The target is a Nudix hydrolase domain-containing protein.

Target sequence: MDRIARPSVRVVLLDPADRVLLFRTWDPGDRGAGTWWITPGGGLDDGETREAAARRELAEETGITDAEFGPVIWTRHCWFTFDGRRYFADETYHLARTRTTRVDTSGFTEYERVCMGQHRWWTVEELRRTDETVFPEGLADLVAELLRDGPPARPRWLGESRSDR

Starting nanobody, numbered sequentially along the chain: QVQLVESGGGLVQPGGSLRLSCAASGFTISDAMMTWVRQAPGKGPEWIAVIGFSGDIYRTDSTKGRFTISRDNAKNTLYLQMTSLKPEDTALYYCAKMPPKQVFGSGNYRGPGTQVTVSS

This is the structural model for those sequences.
């Protein structure tokens, strides 16, 4: 039986210094798995387009409502485990730029307050040097290519990834 | 439709105890990760405890072991047992269902809450 991937949006948010915003997250049902860094984002509400969901998730998680959104730049399928249950996501990555680096987490849901913590703006160099886990895999090289070449003419398929480790 | 309704709050003296209840309908409580959260006036929400799908519990350190989450699957009800209450525990207490946000939208559902006031 094939499992249908659930639609999910991620935001690649760049500041004026070309840093990317990530949030540290964990699974409260598997504290031994440690922490990892992910882009802002989440699933869709009923009837919501991916573009609307990306703007909503960014606003909820950061308070930023005036970012300039560009195209979808990457797509990915991702498996992950949360509290012992496995999920399958169909992700689109939406490019956006902001003039400010201030992040306001007052709009976090209860899930986010339990499972997400510190935010951080990362340079490409910092992403290359870190031994912390960051998703999507290879983010440093992906962002470096984006900064060098601009957004691709069509969204780049990143493949199917397992991030449940 | 999913509903969560908290009860058991009220005015209590310092050192006292309360048991809060969260009656769930529209879903089976043991099929969801559930949390208790409090919000004091002028402060952001603070999670207190989580009970996972398997029944394992996870607690914040700030209550120093004074608060215990549990559930009764037969009654479809979540509980928070609070002891040794202090004035700083004064807050609106609510329960919430916590689907993983990576693949769910804004459907993180909470109840309206029950007020706990600790004063002499």
């Amino acid at each position: 039986m094939d499992r249908i991937a659930r639609p999910s949006v991620r935001v690649v948010l760049l500041d004026p210094a070309d840093r990317v915003l990530l949030f540290r997250t964990w699974d409260p049902g598997d504290r031994g798995a440690g922490t990892w860094w992910i882009t802002p984002g989440g699933g869709l509400d009923d009837g919501e387009t991916r573009e609307a969901a990306a703007r909503r998730e960014l606003a909820e998680e950061t308070g930023i409502t005036d970012a300039e959104f560009g195209p979808v730049i990457w797509t990915r399928h991702c498996w992950f485990t949360f509290d012992g249950r496995r999920y399958f996501a169909d992700e689109t990555y939406h490019l956006a730029r902001t003039r400010t680096t201030r992040v306001d987490t007052s709009g976090f849901t209860e899930y986010e307050r339990v499972c997400m913590g510190q935010h951080r703006w990362w340079t490409v160099e910092e992403l290359r040097r870190t031994d912390e886990t960051v998703f999507p895999e290879g983010l440093a090289d992906l962002v470096a290519e984006l900064l060098r070449d601009g957004p691709p003419a069509r969204p780049r398929w990143l493949g199917e990834s397992r991030s449940d480790r | 439709q999913v509903q969560l309704v908290e009860s058991g709050g009220g005015l209590v003296q310092p050192g006292g105890s309360l048991r809060l209840s969260c009656a769930a309908s529209g879903f089976t409580i043991s099929d969801a990760m559930m949390t208790w959260v409090r919000q004091a006036p002028g402060k952001g929400p603070e999670w207190i405890a989580v009970i996972g799908f398997s029944g394992d519990i996870y607690r914040t350190d700030s209550t120093k072991g004074r608060f215990t989450i549990s559930r009764d699957n037969a009654k479809n009800t979540l509980y928070l047992q609070m002891t040794s209450l202090k004035p700083e525990d004064t807050a609106l207490y609510y329960c919430a269902k916590m689907p993983p946000k990576q693949v769910f939208g804004s459907g993180n559902y909470r109840g309206p809450g029950t007020q706990v006031t600790v004063s002499s």

Every structure and every effect on binding described here comes from computation, not from experiment.

The first step, S106W in the binder's CDR3, is predicted to impair binding. It exchanges a small hydroxyl side chain for a bulky indole. Neither the starting design nor the variant can be placed reliably on the target, so contacts offer no explanation. The starting design remains the parent, the best design so far and the one on which the next mutation is made.

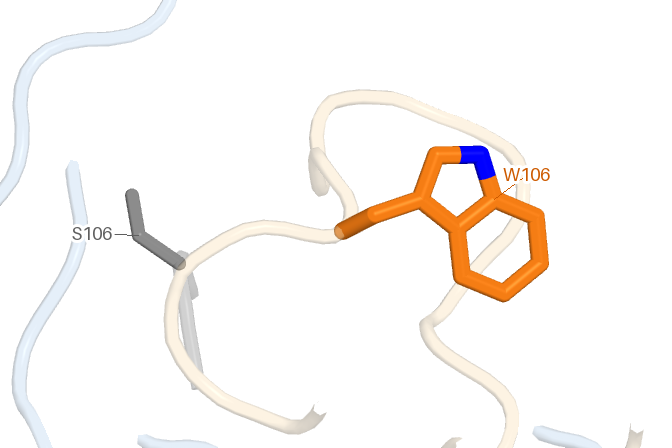
S106W, with the old binder laid onto the new pose, the old side chain gray and the new one orange; target residues, blue in these close-ups, are too distant to appear here. Only one of the repeated predictions is pictured each time, with dashes for its possible hydrogen bonds; a bond that most other predictions lack is treated as absent in the text.

G52L, in CDR2, is inferior by the score and is dropped. Leucine adds bulk and restricts a backbone that glycine leaves flexible, but the binding mode is uncertain with either residue, and the cause stays open.

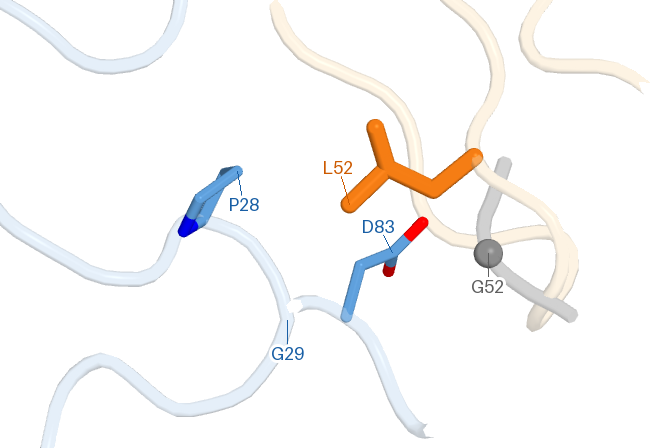
G52L beside target residues P28, G29 and D83.

In CDR1, M33K is predicted to be deleterious. The side chain stays long and flexible but trades a nonpolar end for a positive charge. Again there is no dependable model of the complex to interpret, and the parent is unchanged.

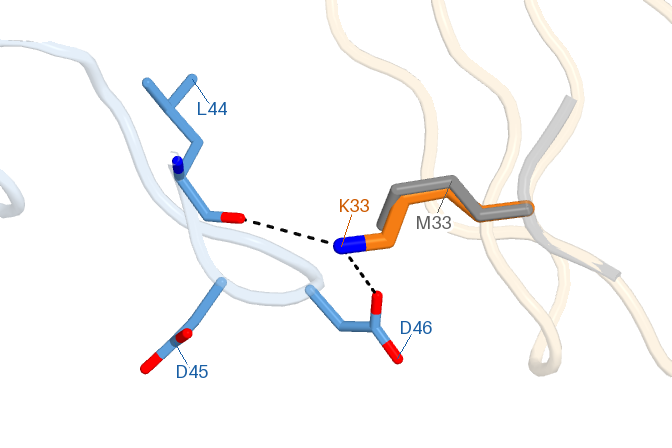
M33K with target L44, D45 and D46, the old binder laid onto the new pose.

The CDR3 mutation M98L is predicted to improve binding. The nanobody now takes up a well-defined position, with its L98 resting against E110, Y111 and V114 in a target helix. Leucine is branched and has fewer conformations than methionine, so it may fit the nonpolar parts of this surface at a smaller cost in flexibility, although the old residue has no reliable contacts for comparison. The M98L variant becomes the parent.

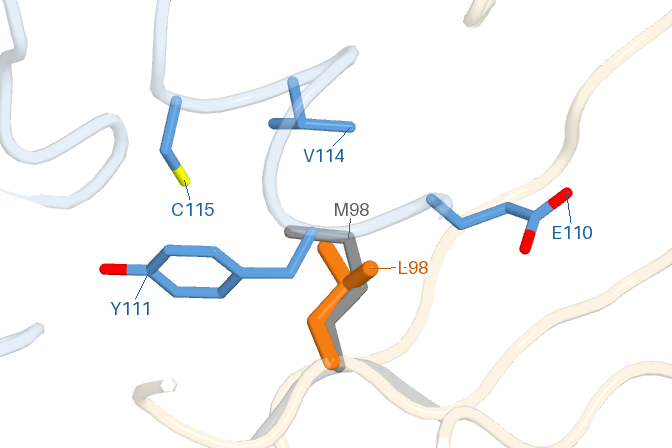
M98L among target residues E110, Y111, V114 and C115.

F104L, also in CDR3, is predicted to be very harmful. In the parent, F104 lies against target strand residues R6 and Y87, and its main chain is hydrogen-bonded to that of target G43. With leucine, the complex is no longer modelled with confidence. A flat aromatic face probably suits the arginine and tyrosine better than a smaller aliphatic group does, and phenylalanine stays.

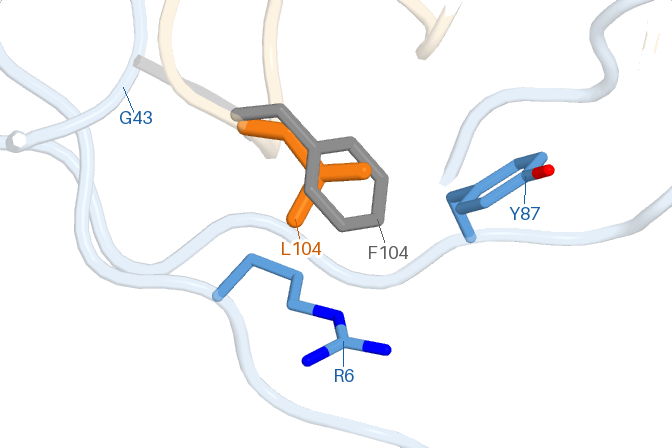
F104L with the target's R6, G43 and Y87.

The step F53S, in CDR2, is far superior by the score. The binder's phenylalanine lies against target D83 and R85, with a main-chain hydrogen bond to D83. Serine gives up the packing, keeps that bond and adds one from its hydroxyl to D83. A small donor seems a better partner for this loop carboxylate than a hydrophobic ring.

Other contacts shift as well. Binder M33 gains a main-chain hydrogen bond to target D83, while binder Y58 loses its packing and hydrogen bond with target G29, and binder S106 its hydrogen bond to target R56. F53S is carried forward with M98L.

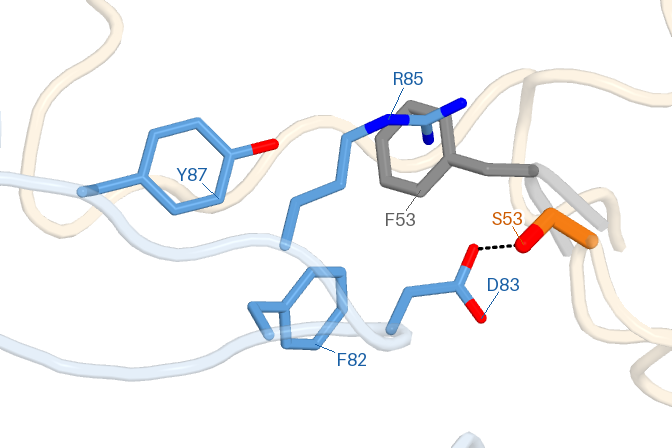
F53S near target F82, D83, R85 and Y87.

At the adjacent binder position, G52T is predicted to be beneficial. Glycine only grazes target D83, whereas threonine settles against the target loop at P28 and G29, although binder D31 loses a main-chain hydrogen bond to target R85. A short side chain appears to fill space that glycine leaves empty. Leucine may be too large for that space, but it was tested on a different parent, so the comparison is loose. The parent is now M98L+F53S+G52T.

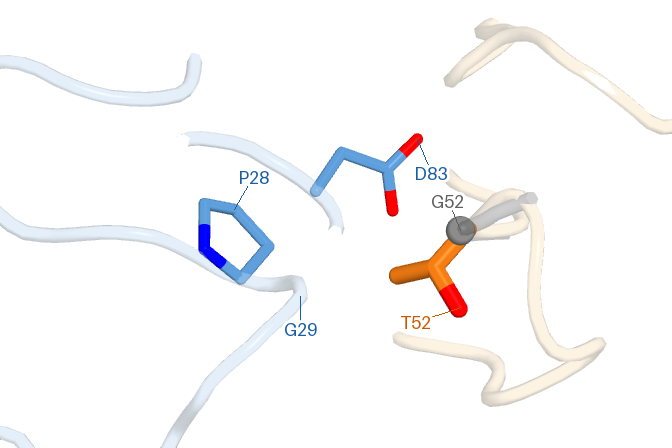
G52T alongside target P28, G29 and D83.

Y58H, in CDR2, is predicted to be neutral. Like tyrosine, histidine sits against target W26, P28 and R31 and forms a hydrogen bond to the main chain of P28. Elsewhere, binder D31 loses its packing against target R85. Either polar aromatic ring seems able to serve here, but without a gain the parent keeps Y58.

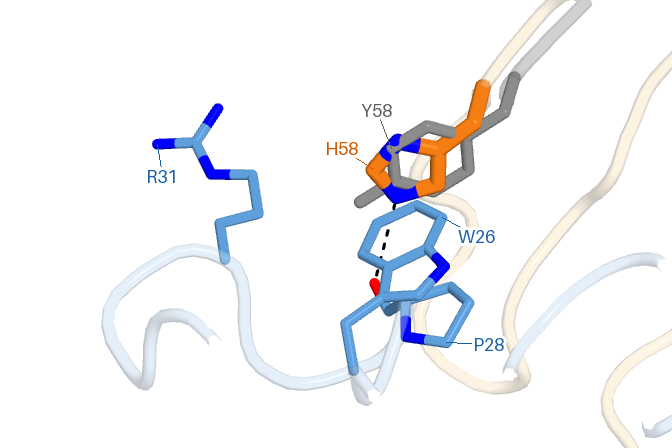
Y58H with target residues W26, P28 and R31.

The CDR3 mutation Q102H is predicted to impair binding severely. Both residues touch target F80 and make a main-chain hydrogen bond to target S8, but only glutamine has a hydrogen bond to target Y111. The variant also loses packing between binder P100 and target F80 and between binder D31 and target R85. A new main-chain hydrogen bond from binder V103 to target R6 does not compensate. The flexible amide probably reaches a geometry that the rigid ring cannot, and Q102 is retained.

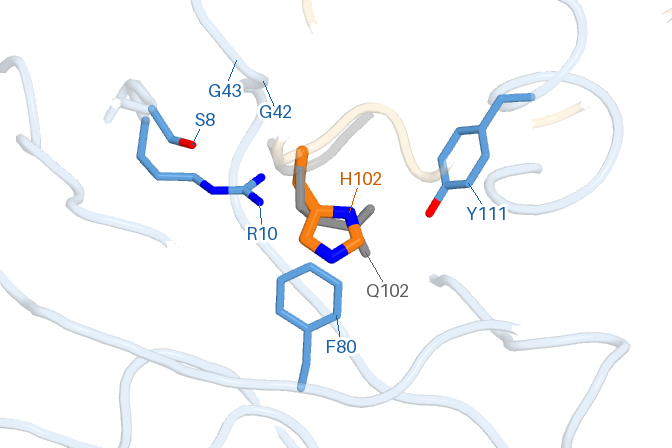
Q102H amid target S8, R10, G42, G43, F80 and Y111.

One residue along, V103H is far inferior by the score and is discarded. The binder's valine nestles among R6, F80, Y87 and A89 on the target's strands, whereas histidine keeps only R6 and Y87. Its neighbours loosen too, with binder K101 losing its packing against target T109 and binder F104 against target R6. This largely nonpolar patch appears to suit a compact hydrophobic group better than a larger, polar ring.

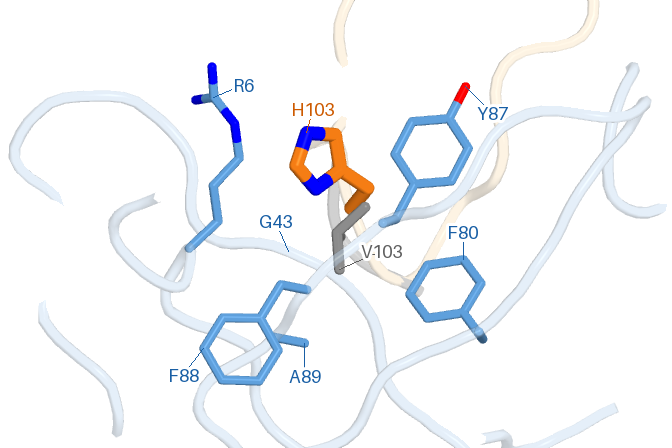
V103H with target R6, G43, F80, Y87, F88 and A89.

P100M is predicted to be strongly deleterious. The parent's CDR3 proline is cradled by target F80, F82 and Y87, and the methionine variant has no trustworthy placement. Proline rings pair well with aromatic faces and also constrain the backbone, so a flexible side chain may sacrifice both the fit and the shape of the loop. P100 stays.

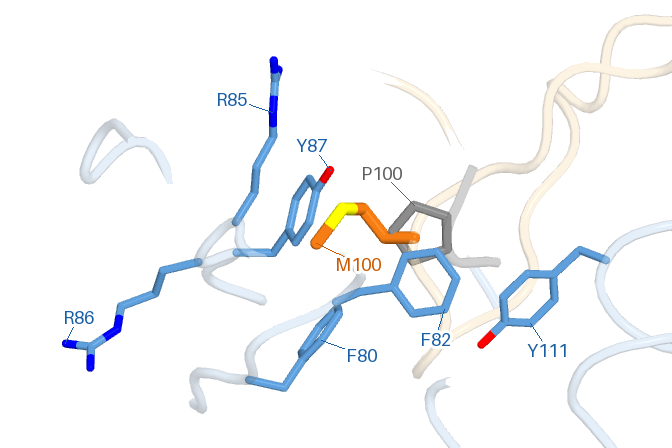
P100M laid onto the parent's pose, with target F80, F82, R85, R86, Y87 and Y111.

For T35R, in CDR1, the prediction is greatly impaired binding. Threonine makes only glancing contact with E110 and V114 of the target helix, yet with arginine no convincing complex emerges. Although the nearby glutamate might seem to invite a positive charge, there may be too little room for so long a side chain. The parent keeps T35.

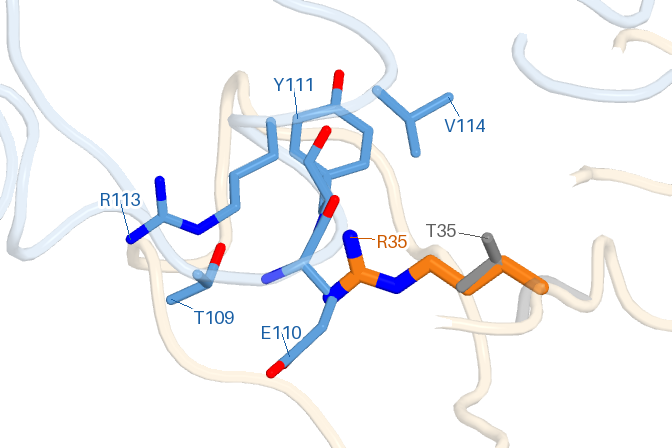
T35R laid onto the parent's pose, with target T109, E110, Y111, R113 and V114.

The step G105Q, in CDR3, is predicted to be harmful. Glycine skims target G43, L44, D45 and R56. Glutamine makes firmer contact with D45, and binder S106 gains a hydrogen bond to target R56, but the main-chain hydrogen bond between binder F104 and target G43 disappears. Accommodating a side chain may shift the loop at a cost that exceeds these gains, and the mutation is not kept.

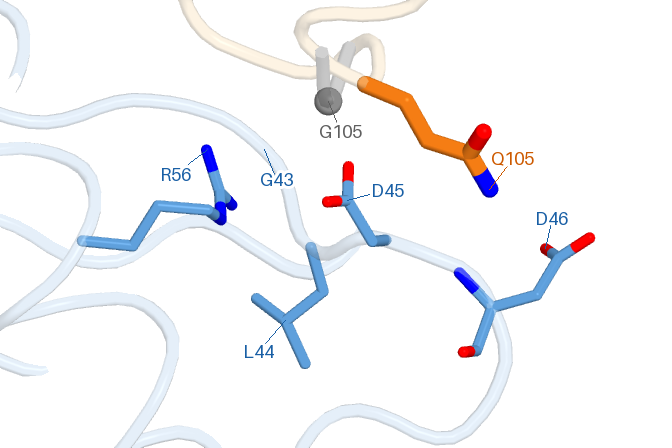
G105Q beside target G43, L44, D45, D46 and R56.

S53I, in CDR2, is much inferior by the score. In the current parent, serine is hydrogen-bonded to both the side chain and the main chain of target D83, while the isoleucine variant cannot be positioned with confidence. Like phenylalanine, isoleucine is bulkier than serine and lacks a hydroxyl, which supports the inference that this site prefers a small donor. Serine remains.

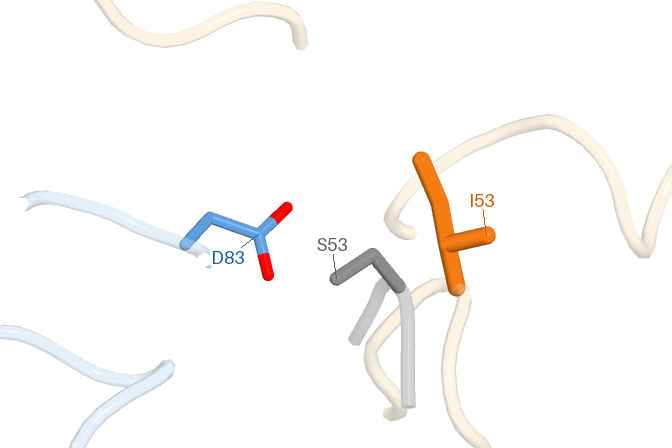
S53I with target D83.

G105F, in CDR3, is predicted to be highly deleterious and is set aside. Where glycine brushes target G43, L44, D45 and R56, the large ring achieves only marginal contact with L44 and D45. Packing is lost between binder L98 and target Y111 and between binder D31 and target R85. Binder K101 gains a salt bridge to target E61 and escapes the like charge of target R56, so the contacts explain the size of the loss only in part. Together with G105Q, the result suggests that bulk here disturbs the fit elsewhere.

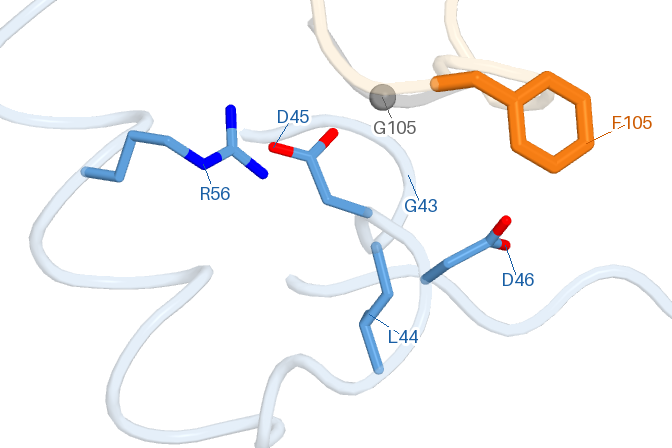
G105F near target residues G43, L44, D45, D46 and R56.

The best design overall is G52T+F53S+M98L, which is far superior to the start by the score and has a confidently predicted interface.

Its sequence: QVQLVESGGGLVQPGGSLRLSCAASGFTISDAMMTWVRQAPGKGPEWIAVITSSGDIYRTDSTKGRFTISRDNAKNTLYLQMTSLKPEDTALYYCAKLPPKQVFGSGNYRGPGTQVTVSS

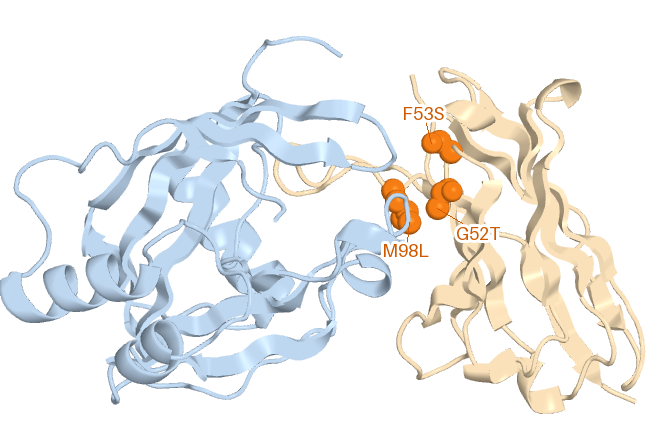
The whole final complex, with the target pale blue, the binder pale orange and the side chains that differ from the start as orange spheres.

Against this target, the predictions favor a closely fitted CDR3. On the binder, that means a branched hydrophobic L98 against the target helix, a rigid P100 and a compact V103 against the aromatic strand surface, Q102 with an amide for target Y111, and an aromatic F104 against target R6 and Y87. In the final model, binder K101 also forms salt bridges with target E57 and E60, and framework residues P45, W47 and Y94 meet the helix, though no step tests these. Binder S106 is hydrogen-bonded to target D45, binder M33 lies against target P28, F82 and D83, and binder D31 pairs with target R85.

In CDR2, the favored side chains are a short threonine at 52 for target P28 and G29, a small hydrogen-bond donor at 53 for target D83, and tyrosine or histidine at 58 beside target W26. The predictions disfavor bulky hydrophobic groups at binder position 53, arginine at 35, methionine at 100, histidine at 102 or 103, leucine at 104, and large side chains in place of G105. Light contact at a position, as at 35 and 105, is no assurance that it has room for more.